Scientist: The target is nicotinamide-nucleotide adenylyltransferase, NadR type: MVKPFYVKKVLLMGGESTGKSTLTINLANRFATNYIDEAGRDISERSGTDLMMLSADFTEILLQHKLNEIKAIENSNKVLFVDTDALVTQFYMNFLNDPEIEKNKALSDAIDAINTYDLVLFLEPDVPFVQDGDRSEVIRDDRLKYSNQIKELILSHGKQVVSIKGSYQERYMAAVREVEKLLK

The starting design is a 63-residue minibinder: MSERDRAKRAELIHQIRGLEKGIRIVEEDLFPLTSPERLDRWLRLLRDMKSLIEKFLRELEAQ

Predicted structure:
Amino acid sequence: MVKPFYVKKVLLMGGESTGKSTLTINLANRFATNYIDEAGRDISERSGTDLMMLSADFTEILLQHKLNEIKAIENSNKVLFVDTDALVTQFYMNFLNDPEIEKNKALSDAIDAINTYDLVLFLEPDVPFVQDGDRSEVIRDDRLKYSNQIKELILSHGKQVVSIKGSYQERYMAAVREVEKLLK
Amino acid sequence: MSERDRAKRAELIHQIRGLEKGIRIVEEDLFPLTSPERLDRWLRLLRDMKSLIEKFLRELEAQ
Repeated sequence: MVKPFYVKKVLLMGGESTGKSTLTINLANRFATNYIDEAGRDISERSGTDLMMLSADFTEILLQHKLNEIKAIENSNKVLFVDTDALVTQFYMNFLNDPEIEKNKALSDAIDAINTYDLVLFLEPDVPFVQDGDRSEVIRDDRLKYSNQIKELILSHGKQVVSIKGSYQERYMAAVREVEKLLK
Repeated sequence: MSERDRAKRAELIHQIRGLEKGIRIVEEDLFPLTSPERLDRWLRLLRDMKSLIEKFLRELEAQ
């Protein structure tokens, strides 16, 4: 018997450089279960410069990520950790000016409508900065701006999030507590 | 039928409907815009999605 709907799904969301991929893996190890990573990196590495190819990359990301999620449930132990989702892809469609955004958005919304997550962890962009011997006077405000835009998109689609902030260790411990609460 | 069984059926139906909608969008609206190289990948992805629908239908019928 397939276990796709007994398994709790925990979505990790957030902008770049928030430790999201590492946290996803560490949570899967802690709970002795499966995870899926972001499908978009492999697909975007194959993209050409043709605008049609860019739109098709978003389509492929949406399809492949959903397939990966459903397949990963079969090897999950009570919980599955999911790195990003269709709404983050939708943010990038808009950010990169996908010329077929109306059609890809319809696909993204159809996938989002069946993406039922039991817990959504939003990794805030406030990861403590570590000096490496140079002055780090420029923190890219772009990271905060894009993180806020992703969060607003998620909230506008009716999802509630649990904000995860602080050092990497603090984020890990907070996430573990939230997952333990979910599984009780 | 228990409440747990009812919830399982509802979730399976929900997943099937959403996957069917996604497939229609790709086949009707996005396929005309793709390239020959991508077409083969898209057909494989859609085949896999359709196989999942068939699997969910069998699970629903087994209840």

Where do they meet?

Colleague: The binder's two helices lie against a largely helical site. Hydrophobic target residues there include Phe5, Leu63, Leu67, Ile70, Leu107 and Ile114, with charged ones such as Asp57, Glu60 and Glu74 alongside. All structures and binding effects here are computed, not measured.

Scientist: What does E11K do, in the binder's first helix?

Colleague: It is predicted to bind worse than the starting design, which remains the incumbent. Lysine still touches the target's Phe5 but loses glutamate's hydrogen bond to Thr116. The binder's Leu12 and Gln15 also lose contact with Phe5, and either loss could contribute.

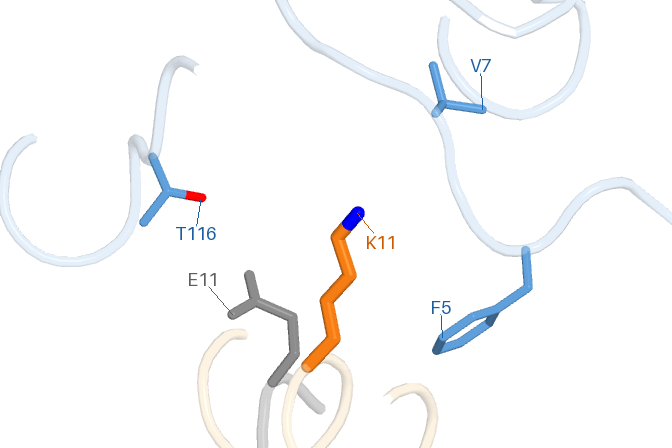
E11K near the target's Phe5 and Thr116, with the old side chain gray, the new one orange and target residues blue. Here and below, any dashes link polar atoms that lie close in one sampled model; some don't hold up in repeat predictions, and the text doesn't count them.

Scientist: And K8R, in the same helix?

Colleague: That is predicted to be tolerated, without gain. Lys8 packs against and hydrogen-bonds to the target's Tyr6, whereas arginine rests on Phe5, perhaps an even exchange. Lysine stays.

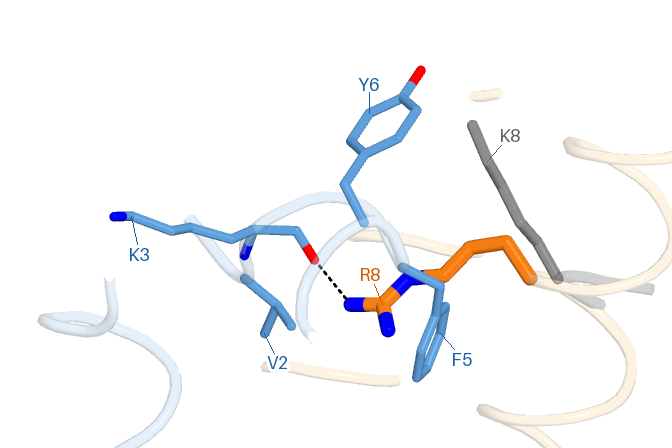
K8R beside the target's Phe5 and Tyr6.

Scientist: What about E11K together with R38Q, in the second helix?

Colleague: The variant is predicted to bind far worse and is dropped. No reliable bound arrangement emerges. Arg38 forms salt bridges with the target's Asp57 and Glu60, which neutral glutamine cannot do. Since E11K alone costs less, losing that charge probably adds to the harm.

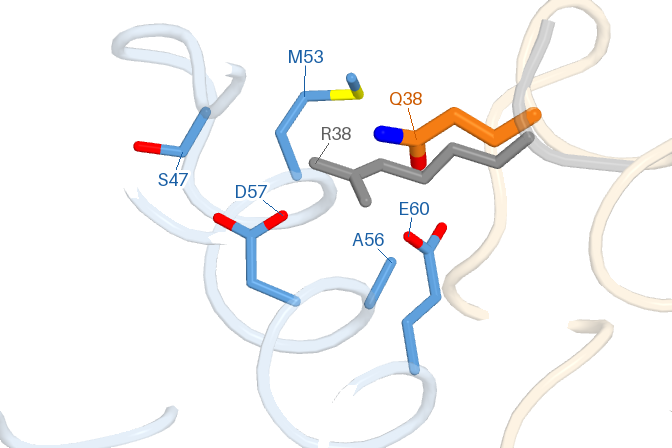
R38Q near the target's Ala56, Asp57 and Glu60, with the variant overlaid on the earlier design's pose.

Scientist: How does Q15W fare, in the first helix?

Colleague: It is expected to enhance affinity and becomes the incumbent. Glutamine touches the target's Phe5 and hydrogen-bonds to the Ile114 backbone. Tryptophan instead bonds to the Ala113 backbone and packs against Ala113 and Ile114. Its broad ring plausibly covers this nonpolar patch better, though the whole binder also shifts, rearranging contacts around Phe5 and Tyr6.

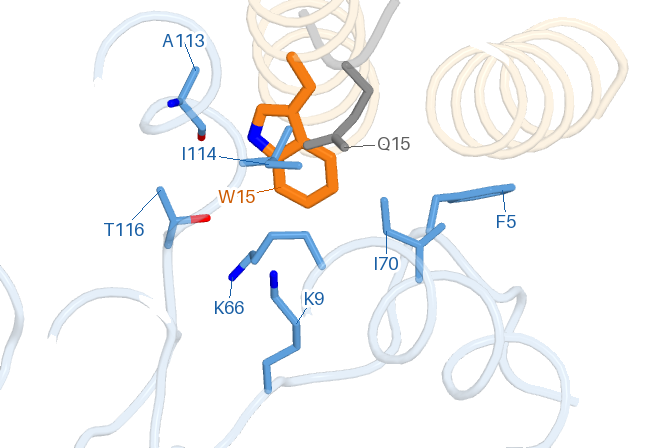
Q15W among the target's Phe5, Ala113 and Ile114.

Scientist: Then W15Y with R38K?

Colleague: Predicted binding is about the same, so the incumbent stands. Tyrosine keeps the packing on the target's Ala113 and Ile114 without the hydrogen bond, hinting that the ring matters more. Lysine keeps the salt bridge to Asp57, though not to Glu60.

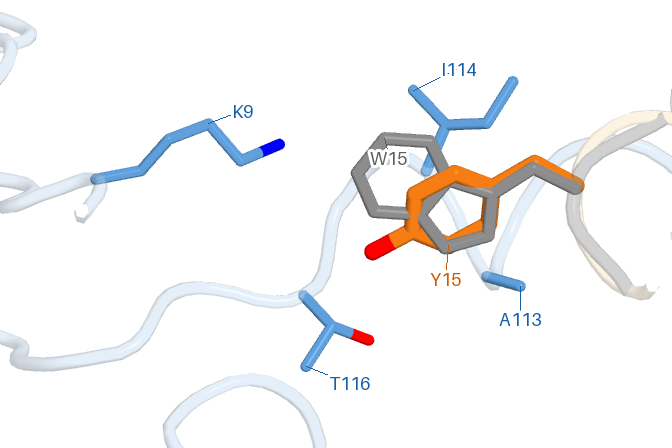
W15Y beside the target's Ala113 and Ile114.

Scientist: What happens with K55N, in the second helix?

Colleague: It is predicted to be neutral and is not kept. Lys55 pairs with the target's Glu74, while asparagine finds no lasting partner. That salt bridge seems dispensable, perhaps because water competes for both charges.

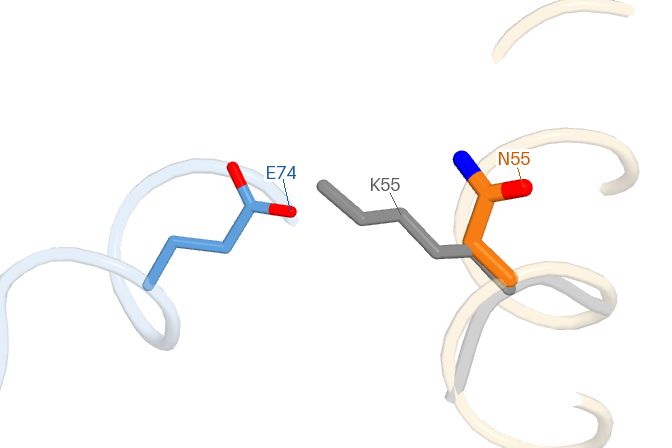
K55N near the target's Glu74.

Scientist: And G22V with E59D, one in each helix?

Colleague: Together they are expected to reduce affinity sharply, and both are discarded. Gly22 only grazes the target's Leu107 and Ala110, whereas valine presses on Ala110 and Ile111. The shorter aspartate gives up most of Glu59's contact with Phe5. Valine may crowd a close approach between helices, but neither substitution is tested alone.

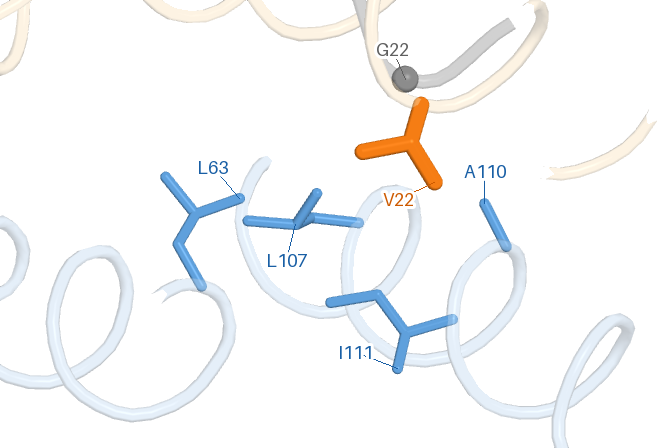
G22V facing the target's Leu107, Ala110 and Ile111.

Scientist: Does D48W, in the second helix, change anything?

Colleague: No real change in affinity is expected, and Asp48 stays. Aspartate already touches the target's Leu67, and tryptophan adds Lys71. The extra surface evidently earns little here.

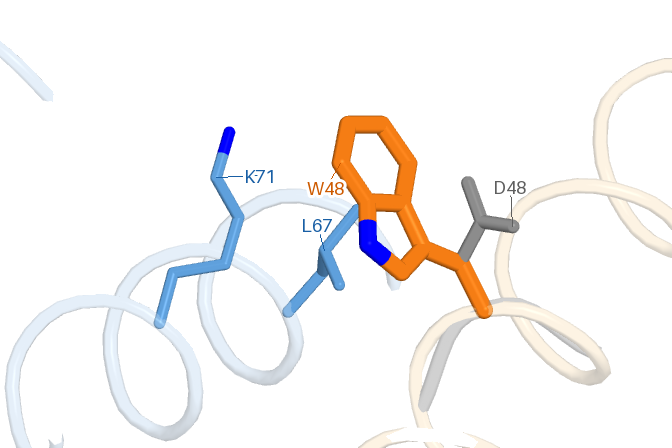
D48W beside the target's Leu67 and Lys71.

Scientist: What about its neighbor, M49K?

Colleague: That is predicted to be severely damaging and is rejected. The variant has no dependable placement on the target. Met49 nestles among the target's Leu63, Lys66, Leu67 and Ile70, so lysine would probably bury a charge in nonpolar surroundings, next to another positive side chain.

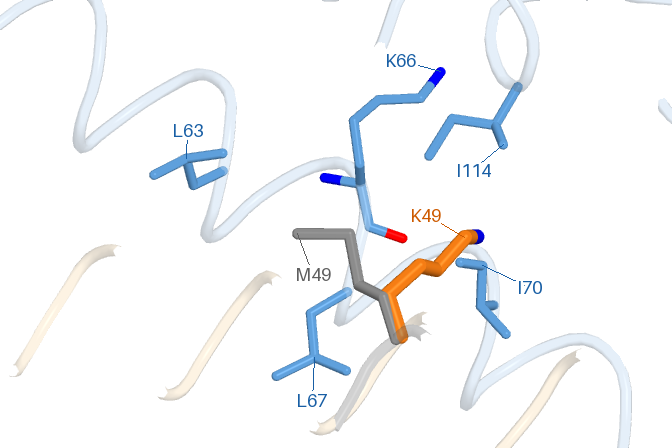
M49K among the target's Leu63, Lys66, Leu67 and Ile70, with the variant overlaid on the earlier design's pose.

Scientist: And L12M, back in the first helix?

Colleague: It is predicted to bind about as well as the incumbent, which stands. Leucine only brushes the target's Phe5. Flexible methionine packs against it, apparently too small an addition to matter.

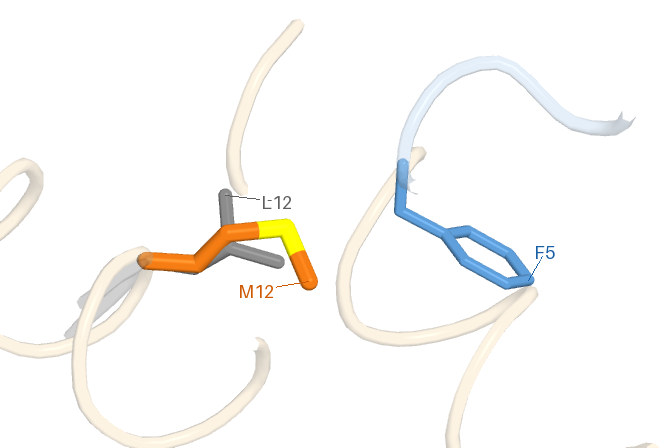
L12M near the target's Phe5.

Scientist: How about I25W, farther along that helix?

Colleague: Affinity is expected to hold steady, so Ile25 stays. Tryptophan keeps isoleucine's contacts with the target's Ala106 and Leu107 and adds Lys103. Meanwhile the binder's His14 and Lys21 lose their packing on the target, possibly canceling any gain.

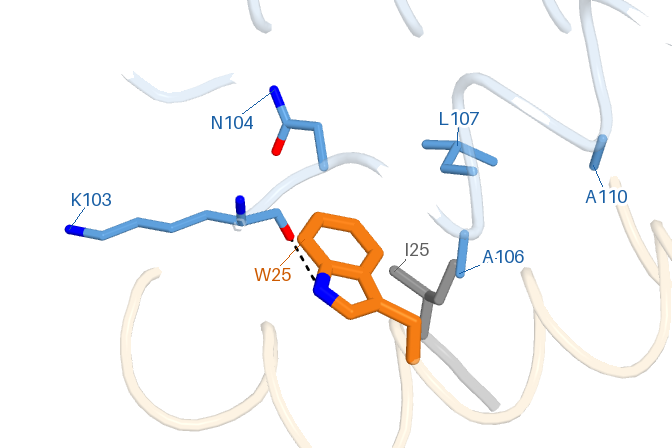
I25W beside the target's Lys103, Ala106 and Leu107.

Scientist: What comes of L52F with F56W, in the second helix?

Colleague: The pair is predicted to be advantageous and joins Trp15 in the new incumbent. Leu52 touches the target's Ile70 and Lys71, and phenylalanine extends that to Leu67 and Glu74. Trp56 keeps phenylalanine's packing on the target's Pro4, Phe5, Ile70 and Ile73, while its ring NH can donate a hydrogen bond to Glu74. The binder's Thr34 also gains hydrogen bonds to the target's Glu100. Fuller coverage and the new bonds may both help, but neither substitution can be credited alone.

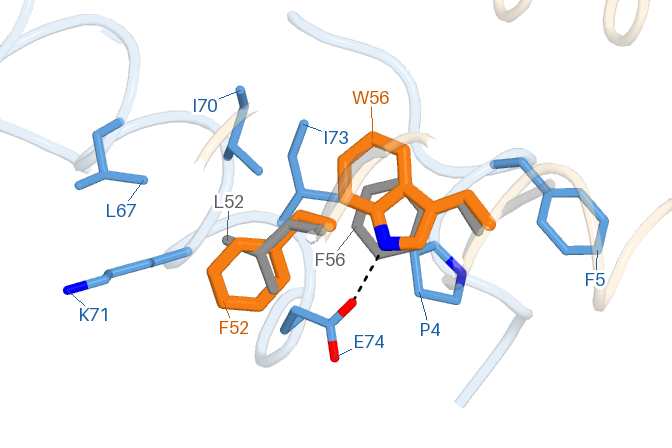
L52F and F56W around the target's Phe5, Leu67, Ile70, Ile73 and Glu74.

Scientist: And K21D, in the first helix?

Colleague: The charge reversal is predicted to be tolerated but brings no benefit, so Lys21 stays. Lysine lies against the target's Ala110, which aspartate scarcely reaches. That contact appears to contribute little.

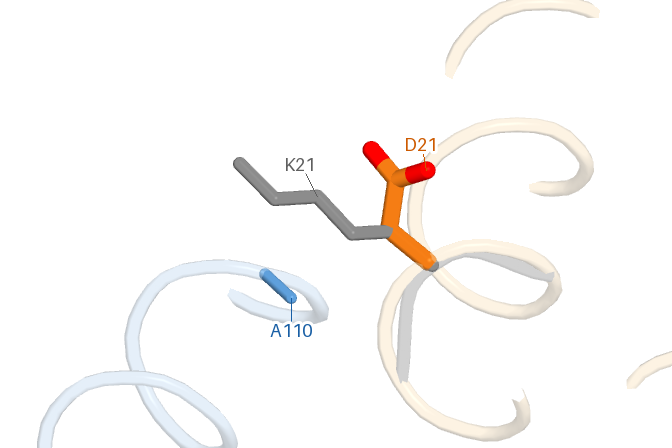
K21D near the target's Ala110.

Scientist: What does P32S do, in the connecting loop?

Colleague: It leaves predicted binding much the same and is not adopted. Proline packs against the target's Glu100. Serine, which has the backbone NH that proline lacks, makes a backbone hydrogen bond to it instead. The binder's Thr34 loses its own backbone bond to Glu100, so this looks like a trade.

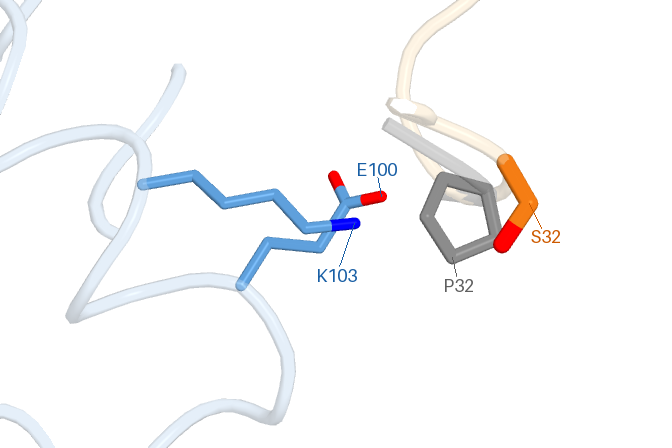
P32S beside the target's Glu100 and Lys103.

Scientist: And R4Q, in the first helix, with R38K?

Colleague: This variant is expected to match the incumbent, which is retained. Glutamine gives up Arg4's packing and hydrogen bond with the target's Tyr6. Lys38 loses some packing but preserves the salt bridges to Asp57 and Glu60, again suggesting that either positive residue serves there.

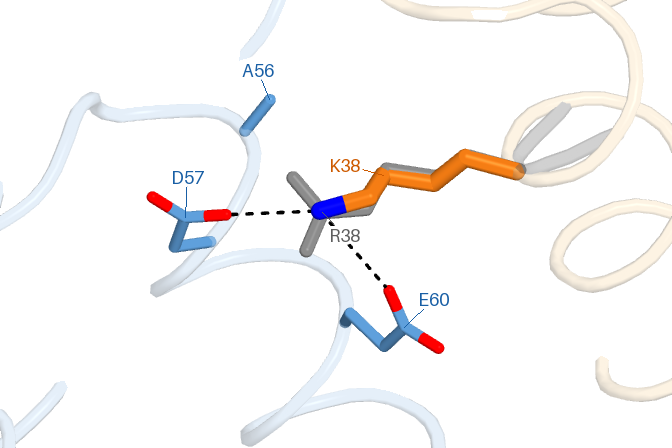
R38K facing the target's Ala56, Asp57 and Glu60.

Scientist: What about W56Y with L60V, in the second helix?

Colleague: That combination is predicted to bind worse and is set aside. Tyrosine still hydrogen-bonds to the target's Glu74 and adds a bond to the Ile70 backbone, but loses tryptophan's packing on Ile70 and Ile73. Valine, like leucine, touches Phe5. Reduced nonpolar coverage is a plausible cause, though the two effects cannot be separated.

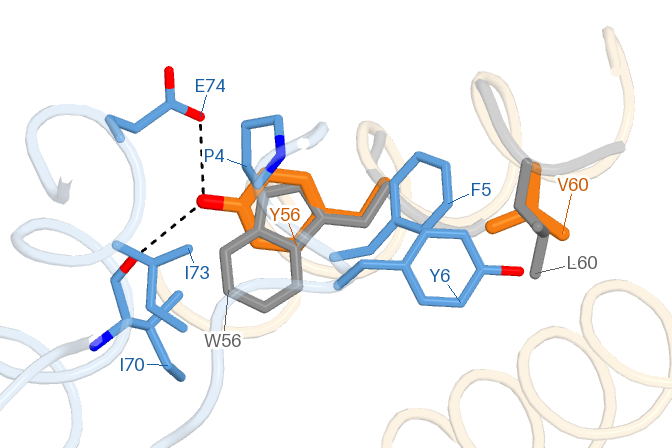
W56Y and L60V near the target's Phe5, Ile70, Ile73 and Glu74.

Scientist: Which design comes out best overall?

Colleague: The one carrying Q15W, L52F and F56W, which is predicted to bind far better than the start, with a confidently modelled interface: MSERDRAKRAELIHWIRGLEKGIRIVEEDLFPLTSPERLDRWLRLLRDMKSFIEKWLRELEAQ

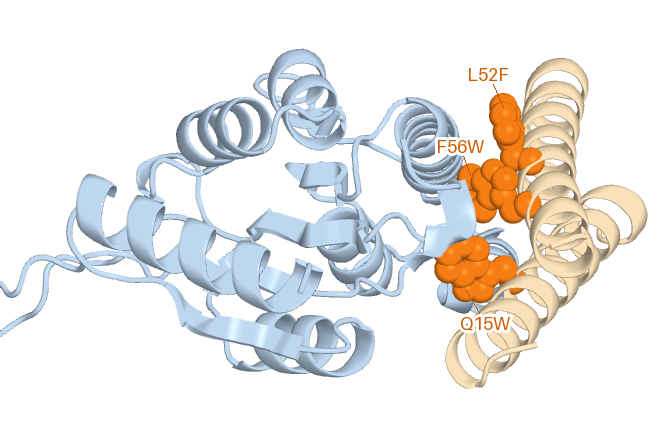
The final complex, with the target pale blue, the binder pale orange and side chains that differ from the start as orange spheres.

Scientist: So what does this target want from a binder?

Colleague: The predictions favor a hydrophobic core with aromatic rings around it. That means nonpolar Met49 against the target's Leu63, Leu67 and Ile70, and tryptophan or perhaps tyrosine at binder position 15 over Ala113 and Ile114. The binder's Phe52 and Trp56 together cover the target's surface around Ile70, Glu74 and Phe5. A positive side chain at binder position 38 suits the target's Asp57 and Glu60.

The predictions argue against lysine at binder positions 11 or 49, and probably against removing the charge at 38. They also disfavor G22V with E59D, and W56Y with L60V, at least as pairs. Extra contacts from binder positions 12, 25 and 48 bring no predicted gain, so added bulk appears useful only in particular places.